# Editing a minibinder against a gas vesicle protein

The target is a gas vesicle protein from Pseudonocardiaceae.

Target sequence: MTLHLHGVVRAAHPLPPAGGWAARKIVVDDLAVVVSSLADGRSLTDQDAIAHLAGLCDLVVTGPVLPLRFGTAAADENAAAAAVHALSVPALRGHLDRLDGLAEMHVHLAFDEDLALSAVFDGDQDRQAFDGGGTDLGAHIRQGELIAQRVVVWRRQRAEALLAPVAAQAREVASVAEQEHTEERRAFLVPLHQVETVRATVAGLGDAEGVTVTCTGPLPAFSFLNATVAPEPDRFSKTTSRWGW

Starting binder: MRRELKLTREQRKILRALANNVDPDSDSEDYPGEFYDEDGNLIPSFPDEEPFYSEKQILAFVKLLEELEKER

Computed backbone of the complex, before any changes:
């Protein structure tokens, strides 16, 4: 019977009592891999991916979890246990100990574009670009690169100011790459008992002018798993055996 | 999280970017995954087989959660 592997936890980690994903533990030393059964010949589906992610989020509220990528499977329990050994029990234990009692919270700030532009045009040299109503916006085109750089600086500084109360509650903070000019994202590693306080703090930011705020979590500490595994945003590599994968 | 979801094309594309061995633009609903045989050998050879999520995949996951919350 094929097993779908979800994450590595401590052997004593309680599983949710009414788990929708029907997960169980395979104990390896003082750790366990959380698995679910796959019928032979059955392919994983979108619903399985959602259940995997939701299950990981359920696990984090009762103890640290090292989330495995969706689609990791083993032929049987012996293969699942071998995968845990290949990942190194001492290394996995070290990560679980470091993450004990902690969860990841994501905060997304979306800034109103007109407000951002107004904030960066607060000088005499920018008056003609700001006065685009009298022209075809040629001033914006001629100075677009400089304006864009000023918007990036402004939004970064404003996000730091807005999120200072959240950062004060966090053990670690990570910047997340952002694709849009007027958005900022931060990941915060926070104590589980502070998740509701963090959520309330972020909700209070919704009163700030020209910003839309979204708080997501608690999540497994995805952004804080291992700084020694230097992530490369566009790096794609073949199968390796470093973590036994 | 919902047990059964009707995903938009964009949400499905985001979700599929999180998985191994999946072309996010494919019409297939299957996820081939990474499989180990009875001897513990890795069976699949593509795509990347690192055990943890990349930064791009973490962002994709968070964006998916945000999209699902909008539909509630």
């Amino acid at each position: 019977m094929t097993l779908h592997l979800h994450g590595v936890v401590r052997a004593a980690h309680p599983l949710p009592p009414a788990g929708g994903w029907a997960a169980r533990k395979i104990v390896v030393d003082d750790l366990a891999v959380v698995v679910s059964s796959l019928a032979d010949g059955r392919s994983l589906t979108d619903q399985d991916a959602i259940a995997h992610l939701a299950g990981l989020c359920d696990l984090v509220v009762t103890g640290p979890v090292l989330p495995l990528r969706f689609g990791t499977a083993a032929a049987d329990e012996n293969a699942a246990a071998a995968a845990v050994h290949a990942l190194s029990v001492p290394a996995l234990r070290g990560h679980l100990d470091r993450l004990d009692g902690l969860a990841e919270m994501h905060v997304h700030l979306a800034f109103d574009e007109d407000l951002a532009l107004s904030a960066v045009f607060d000088g005499d040299q920018d008056r003609q670009a700001f006065d685009g109503g009298g022209t075809d916006l040629g001033a914006h085109i001629r100075q677009g690169e400089l304006i864009a750089q000023r918007v990036v600086v402004w939004r970064r500084q404003r996000a730091e100011a807005l999120l200072a109360p959240v950062a004060a509650q966090a053990r670690e903070v990570a910047s997340v790459a952002e694709q849009e000019h007027t958005e900022e994202r931060r990941a915060f590693l926070v104590p589980l008992h502070q998740v509701e306080t963090v959520r309330a703090t972020v909700a209070g930011l919704g009163d700030a002018e020209g910003v839309t705020v979204t708080c997501t979590g608690p999540l497994p500490a995805f952004s804080f798993l291992n700084a020694t595994v230097a992530p490369e945003p566009d790096r794609f590599s073949k199968t390796t055996s470093r973590w036994g994968w | 999280m919902r047990r059964e979801l009707k995903l938009t094309r964009e949400q499905r594309k985001i979700l599929r970017a999180l998985a191994n061995n999946v072309d996010p633009d494919s019409d297939s609903e299957d996820y081939p995954g990474e499989f180990y045989d009875e001897d513990g050998n890795l069976i699949p050879s593509f795509p990347d087989e690192e055990p943890f999520y990349s930064e791009k995949q973490i962002l994709a996951f968070v964006k998916l959660l945000e999209e699902l919350e909008k539909e509630r």

None of these binders has been made or assayed, so every structure and binding effect below is a prediction.

## Ala19Glu, Gln57Met and Val62Thr

In the starting binder, our baseline, Ala19 packs on target Phe70, Gln57 grazes target Arg69, and Val62 rests on target His106. Predicted binding is weaker with these edits, and no reliable pose emerges. A charge beside Phe70 or a hydroxyl in the Val62 packing site could be responsible.

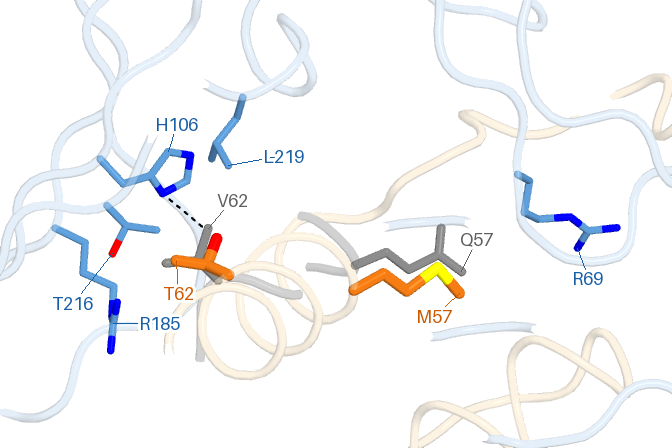
Val62Thr and Gln57Met with target Arg69, His106 and Arg185; old side chains are gray, new ones orange and target residues blue. Dashes in these pictures mark polar contacts in a single prediction; the text follows the consensus of the predictions, so the two can differ.

## Tyr31Phe, Glu49Gly and Tyr53Met

Binder Tyr31 hydrogen-bonds to target Asp46 and packs nearby, while Glu49 brushes target Arg69. Tyr53 lies against target Pro67, Leu68, Arg69 and Phe222, hydrogen-bonding to His52 and the target backbone.

Computed binding is about unchanged, and the baseline stays. The pose shifts, Phe31 disengages, and Met53 keeps the Arg69 and Phe222 packing. Binder Ser45 gains a backbone hydrogen bond with target Ala73, which may offset the losses.

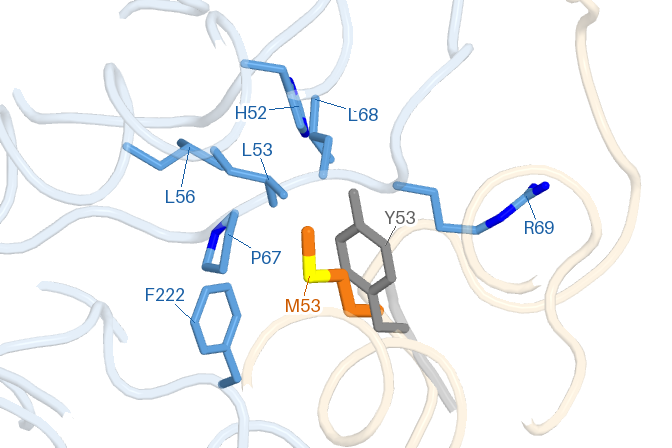
Tyr53Met with target His52, Arg69 and Phe222.

## Leu7Phe, Pro51Leu and Phe52Ala

Binder Leu7 touches target Asp46. Pro51 pairs its backbone with target Arg69 and packs on Leu87, Trp243 and Trp245, while Phe52 covers target Leu66, Pro67 and Leu225.

The candidate is predicted to destabilize the complex, leaving its placement uncertain. Losing both proline's rigidity and a large hydrophobic ring plausibly loosens this loop.

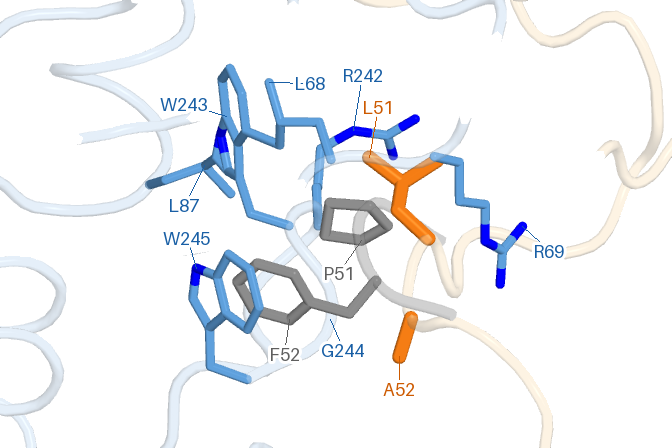
Pro51Leu and Phe52Ala with target Arg69, Leu87 and Trp243.

## Tyr53Glu and Phe61Leu

Binder Tyr53 and Phe61 both touch target Phe222, and Phe61 also reaches target Leu53 and Cys57. Computed binding goes down, with no dependable docking. Methionine was tolerated at 53, so a charge in these largely nonpolar surroundings is suspect, though the smaller Leu61 may also cost packing.

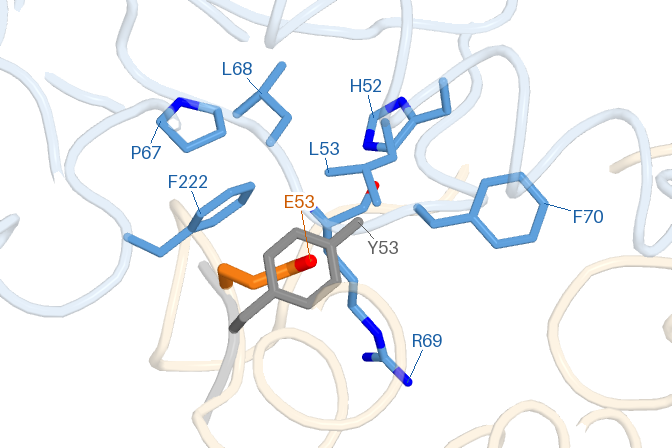
Tyr53Glu with target His52, Pro67 and Phe222.

## Arg12His, Tyr31Trp and Ile58Met

Binder Arg12 forms a salt bridge with target Asp46, Tyr31 hydrogen-bonds to that same aspartate, and Ile58 sits on target Phe222. These edits are predicted to impair binding, and the binder finds no convincing position. Shorter, mostly neutral histidine is unlikely to preserve the salt bridge, and tryptophan may crowd the site.

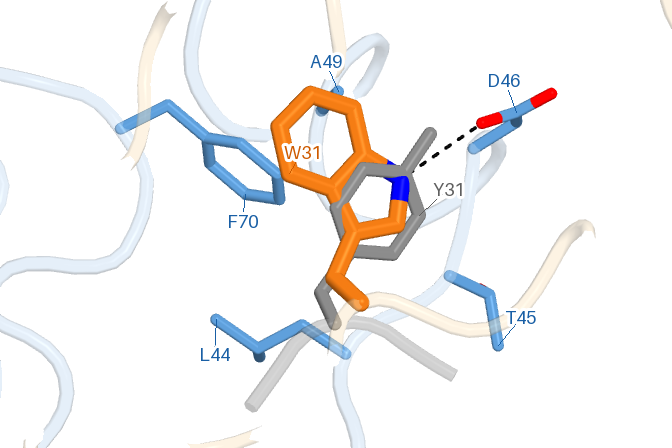
Tyr31Trp with target Leu44, Asp46 and Phe70.

## Glu29Arg and Phe52Arg

Binder Glu29 has no lasting contact, whereas Phe52 lies on target Leu66, Pro67 and Leu225. Predicted binding weakens and the pose becomes unreliable. Arginine's charge on that hydrophobic patch is the likelier cause.

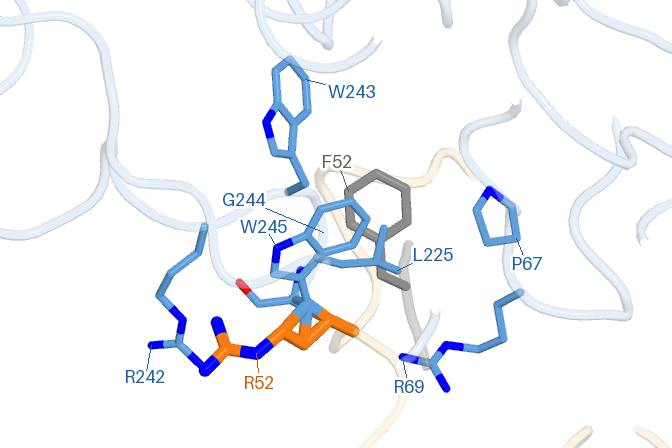
Phe52Arg with target Pro67, Leu225 and Trp243.

## Phe52Leu and Glu55Gln

Alongside the hydrophobic contacts of Phe52, binder Glu55 only skims target Ser175, Val176 and Ala177. This pair is predicted to impair binding, and no trustworthy pose results. Leucine is nonpolar, so the patch may also need phenylalanine's size or flat shape.

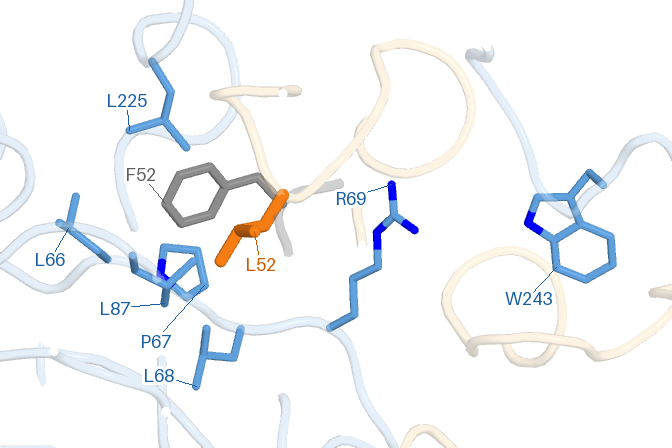
Phe52Leu with target Leu66, Pro67 and Leu225.

## Glu34His and Glu66His

Binder Glu34 pairs its backbone with target Gly71, and Glu66 makes a salt bridge with target Arg185. Computed binding holds roughly level, so neither edit is kept. In a shifted pose, His34 lets go, His66 packs on target Thr214, and binder Glu55 hydrogen-bonds to the backbone of target Ala177. The salt bridge appears replaceable.

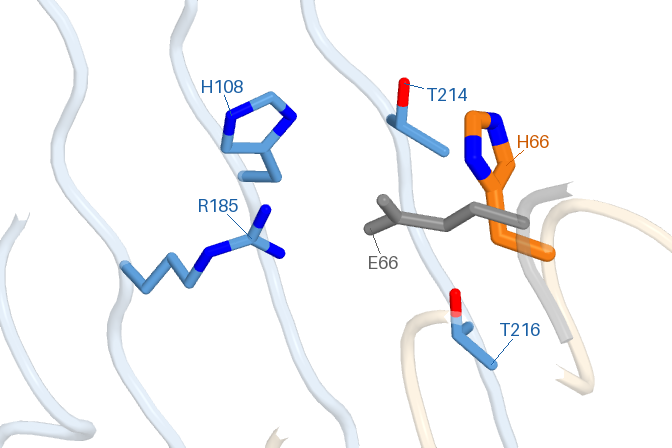
Glu66His with target Arg185 and Thr214.

## Phe52Met and Glu55Tyr

These edits replace the binder ring on target Leu66, Pro67 and Leu225, and the glutamate grazing target Val176. Down goes computed binding, with the docking unresolved. Alanine, arginine, leucine and methionine at 52 all accompany a decline, which suggests the ring matters, although none was tried alone.

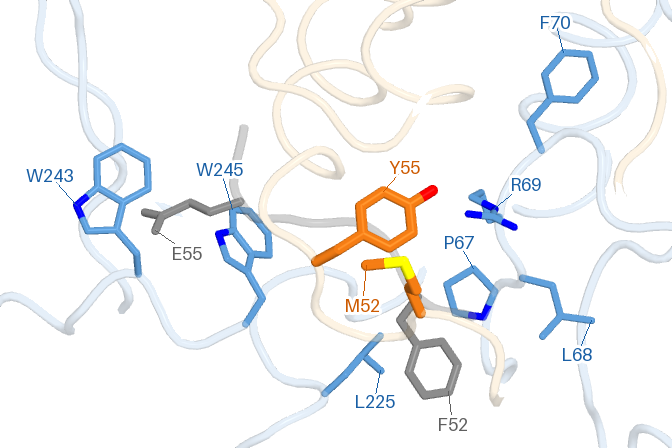
Phe52Met and Glu55Tyr with target Pro67, Leu225 and Trp243.

## Leu15His

Leu15, in the binder's first helix, packs against target Asp46, Ala49 and Ile50. This edit alone is predicted to destabilize the complex, and no clear binding mode remains. A polar ring probably fits poorly against the nonpolar alanine and isoleucine.

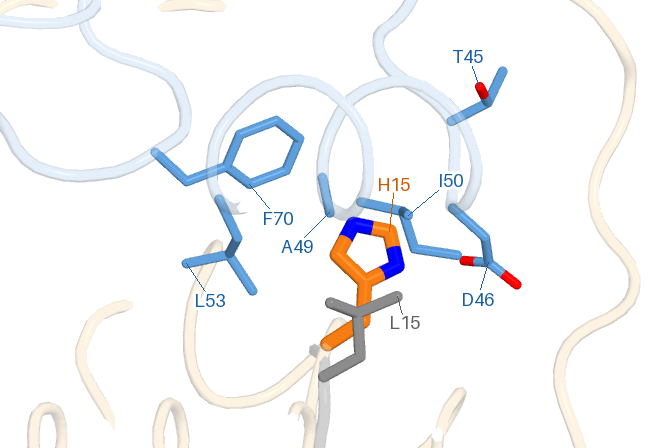
Leu15His with target Asp46, Ala49 and Ile50.

## Leu5Arg, Asp25Asn and Ser45Ile

Binder Leu5 lightly touches target Gln47 and Ile50, while Asp25 and Ser45 have no persistent contacts. Predicted binding is stronger, and this candidate becomes the baseline.

The pose moves, and Ile45 forms backbone hydrogen bonds with target Gly71 and Ala73. Binder Asp37 and Asn41 engage target Ser43, though Ala19 leaves target Phe70. Arg5 grazes target Gln47, and Asn25 brushes target Glu178 and Gln179. Isoleucine favors an extended backbone, which may help the pairing, and Asn25 removes a negative charge near a glutamate. The individual contributions cannot be separated.

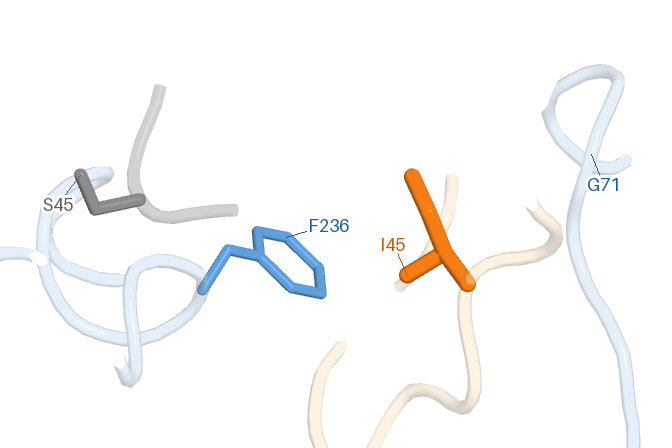
Ser45Ile with target Gly71 and Phe236, the old binder overlaid on the new pose.

## Glu50Asn

Binder Glu50 hydrogen-bonds through its backbone to target Arg69. The edit is predicted to improve binding and is carried forward. Asn50 keeps that bond and adds packing on target Trp245, while binder Phe35 and Ile45 reach target Arg242 and Trp243, respectively. A short, neutral amide probably sits more comfortably against tryptophan than a carboxylate does.

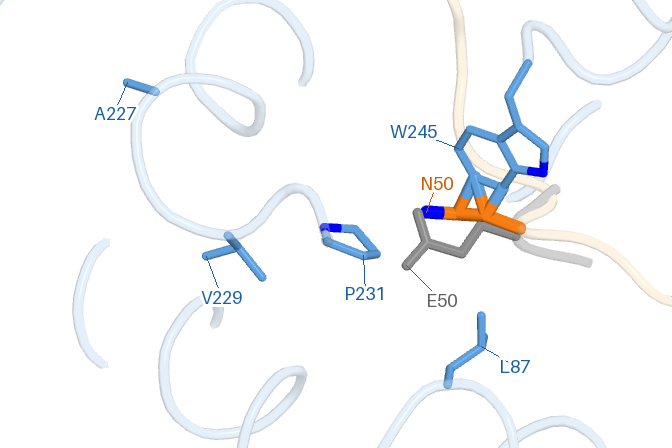
Glu50Asn with target Leu87, Pro231 and Trp245.

## Leu18Met, Ala19Val and Gly33Glu

In this baseline, binder Leu18 only grazes target Leu53 and Phe70, Ala19 skims target Arg242, and Gly33 has no steady partner. Computed binding goes up, so all three edits stay. Met18 and Val19 both pack on target Phe70, binder Tyr53 hydrogen-bonds to its backbone, and Glu33 remains unengaged. Better nonpolar coverage of Phe70 is a plausible explanation.

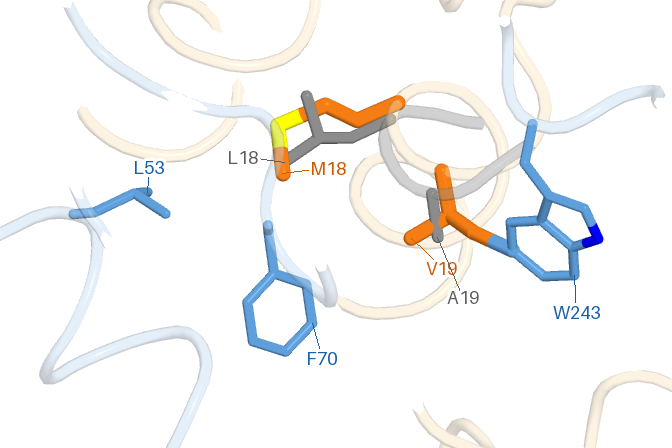
Ala19Val and Leu18Met with target Leu53, Phe70 and Trp243.

## Glu49Gly

Binder Glu49 now brushes target Phe236 and Trp245. Removing its side chain leaves predicted binding much the same, and the baseline stands. Gly49 remains marginal, near target Trp243 and Trp245, while binder Met18 and Phe61 lose target Phe70 and Cys57, respectively. The glutamate seems to contribute little.

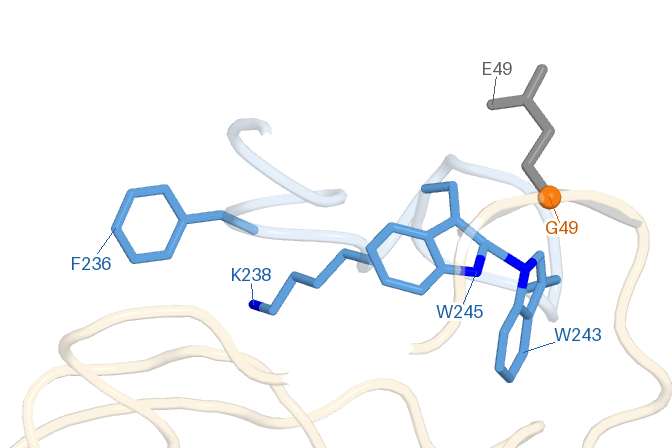
Glu49Gly with target Phe236, Trp243 and Trp245.

## Met1His, Ile45Glu and Asp48Val

Binder Met1 has no stable contact, Ile45 pairs with the target backbone at Gly71 and Ala73, and Asp48 skims target Trp245. Computed binding hardly moves, and the edits are not adopted. His1 stays free, Val48 grazes target Arg69, and Glu45 retains the backbone bonds. That pairing evidently does not require isoleucine.

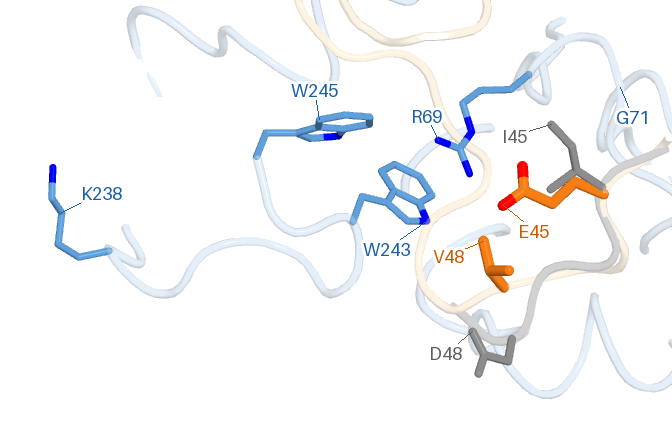
Ile45Glu and Asp48Val with target Arg69, Gly71 and Trp245.

## Asn21Asp, Phe35Asp and Glu49Gly

Binder Asn21 grazes target Pro233, Phe35 no longer holds a steady contact, and Glu49 skims target Phe236 and Trp245. The combination is predicted to impair binding.

None of the new residues engages the target. The pose shifts, binder Leu15 and Leu42 leave target Phe70, and Ile45 loses its bond to target Gly71. Since Glu49Gly was neutral alone, the aspartates are suspect. Phe35 might support the binder's own loop, but the contacts do not settle this.

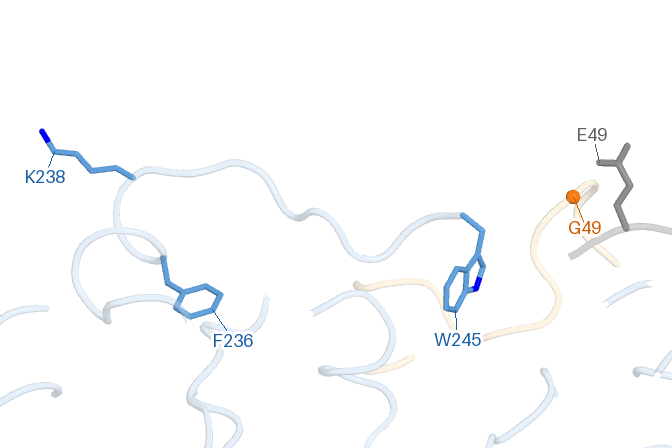
Glu49Gly with target Phe236, Lys238 and Trp245.

## Leu65Met

Leu65, in the binder's second helix, packs on target Leu53 and Thr216. Predicted binding is essentially unchanged, so leucine stays. Met65 keeps only the Leu53 contact, while binder Phe52 gains target Leu92 and Met18 loses target Phe70. Either nonpolar side chain seems adequate here.

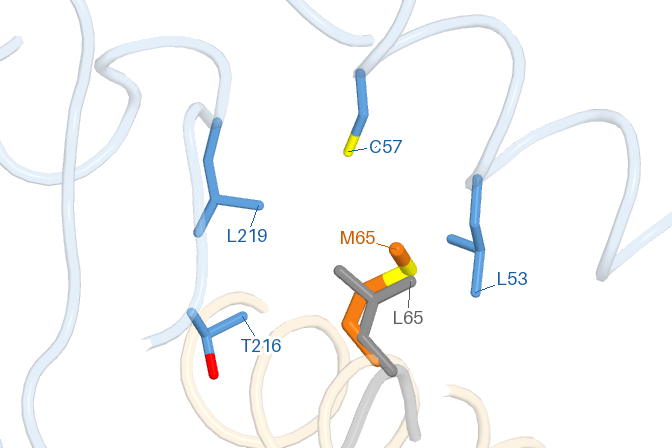
Leu65Met with target Leu53 and Thr216.

## Asn20Ala and Asn21Asp

Binder Asn20, which originally hydrogen-bonded to target Arg69, has no lasting contact by now, and Asn21 just brushes target Pro233. The pair is predicted to stabilize the complex and becomes the baseline.

Neither new residue holds onto the target, so direct contacts do not explain the gain. Elsewhere, binder Pro44 and Phe52 pick up target Arg42 and Leu92, respectively, while Pro51 leaves target Trp245. Alanine may steady the end of the first helix. Asp21 is tolerated here, which points toward Phe35Asp as the earlier problem.

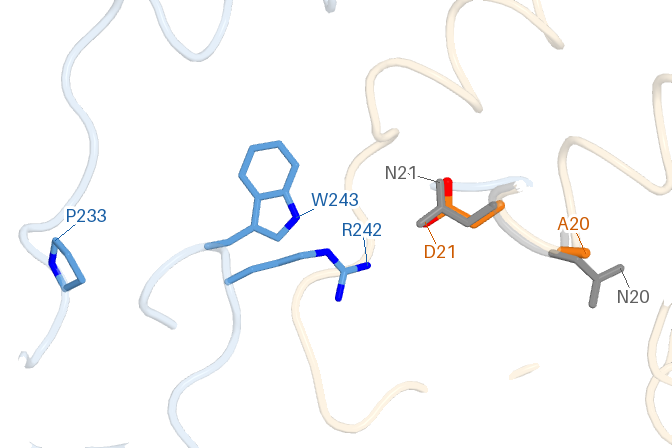
Asn21Asp and Asn20Ala with target Pro233, Arg242 and Trp243.

## The resulting design

The best design carries Leu5Arg, Leu18Met, Ala19Val, Asn20Ala, Asn21Asp, Asp25Asn, Gly33Glu, Ser45Ile and Glu50Asn. Its predicted binding is far stronger than the starting binder's, and its interface is modelled with confidence.

Final binder: MRRERKLTREQRKILRAMVADVDPNSDSEDYPEEFYDEDGNLIPIFPDENPFYSEKQILAFVKLLEELEKER

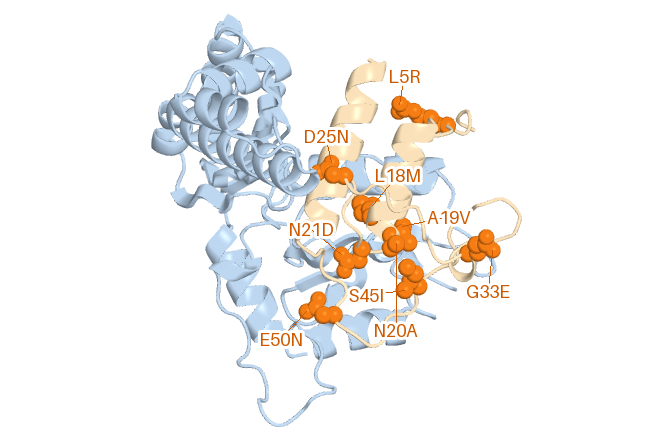
The final complex, with the target pale blue, the binder pale orange and changed side chains as orange spheres.

## What this target wants from a binder

The predictions favor a hydrophobic loop centered on binder Pro51, Phe52 and Tyr53. Keep phenylalanine at 52, where it finally covers target Leu66, Leu68, Leu87, Leu92, Trp243 and Trp245. Position 53 appears to accept tyrosine or methionine against target Arg69 and Phe222. Nearby, neutral Asn50 suits target Trp245, and position 45 supplies backbone pairing with target Gly71 and Ala73, using either isoleucine or glutamate.

In the first helix, the predictions favor nonpolar residues at 15, 18 and 19 around target Ala49 and Phe70, with Arg12 facing target Asp46. In the second, binder Ile58, Phe61, Val62 and Leu65 provide nonpolar packing across target Phe222, Leu53, His106 and Thr216. The Glu49 side chain and the Glu66 salt bridge look dispensable.

Avoid histidine at binder position 15. On less direct evidence from combined edits, also avoid replacing Phe52 or putting acidic residues at 19, 35 or 53.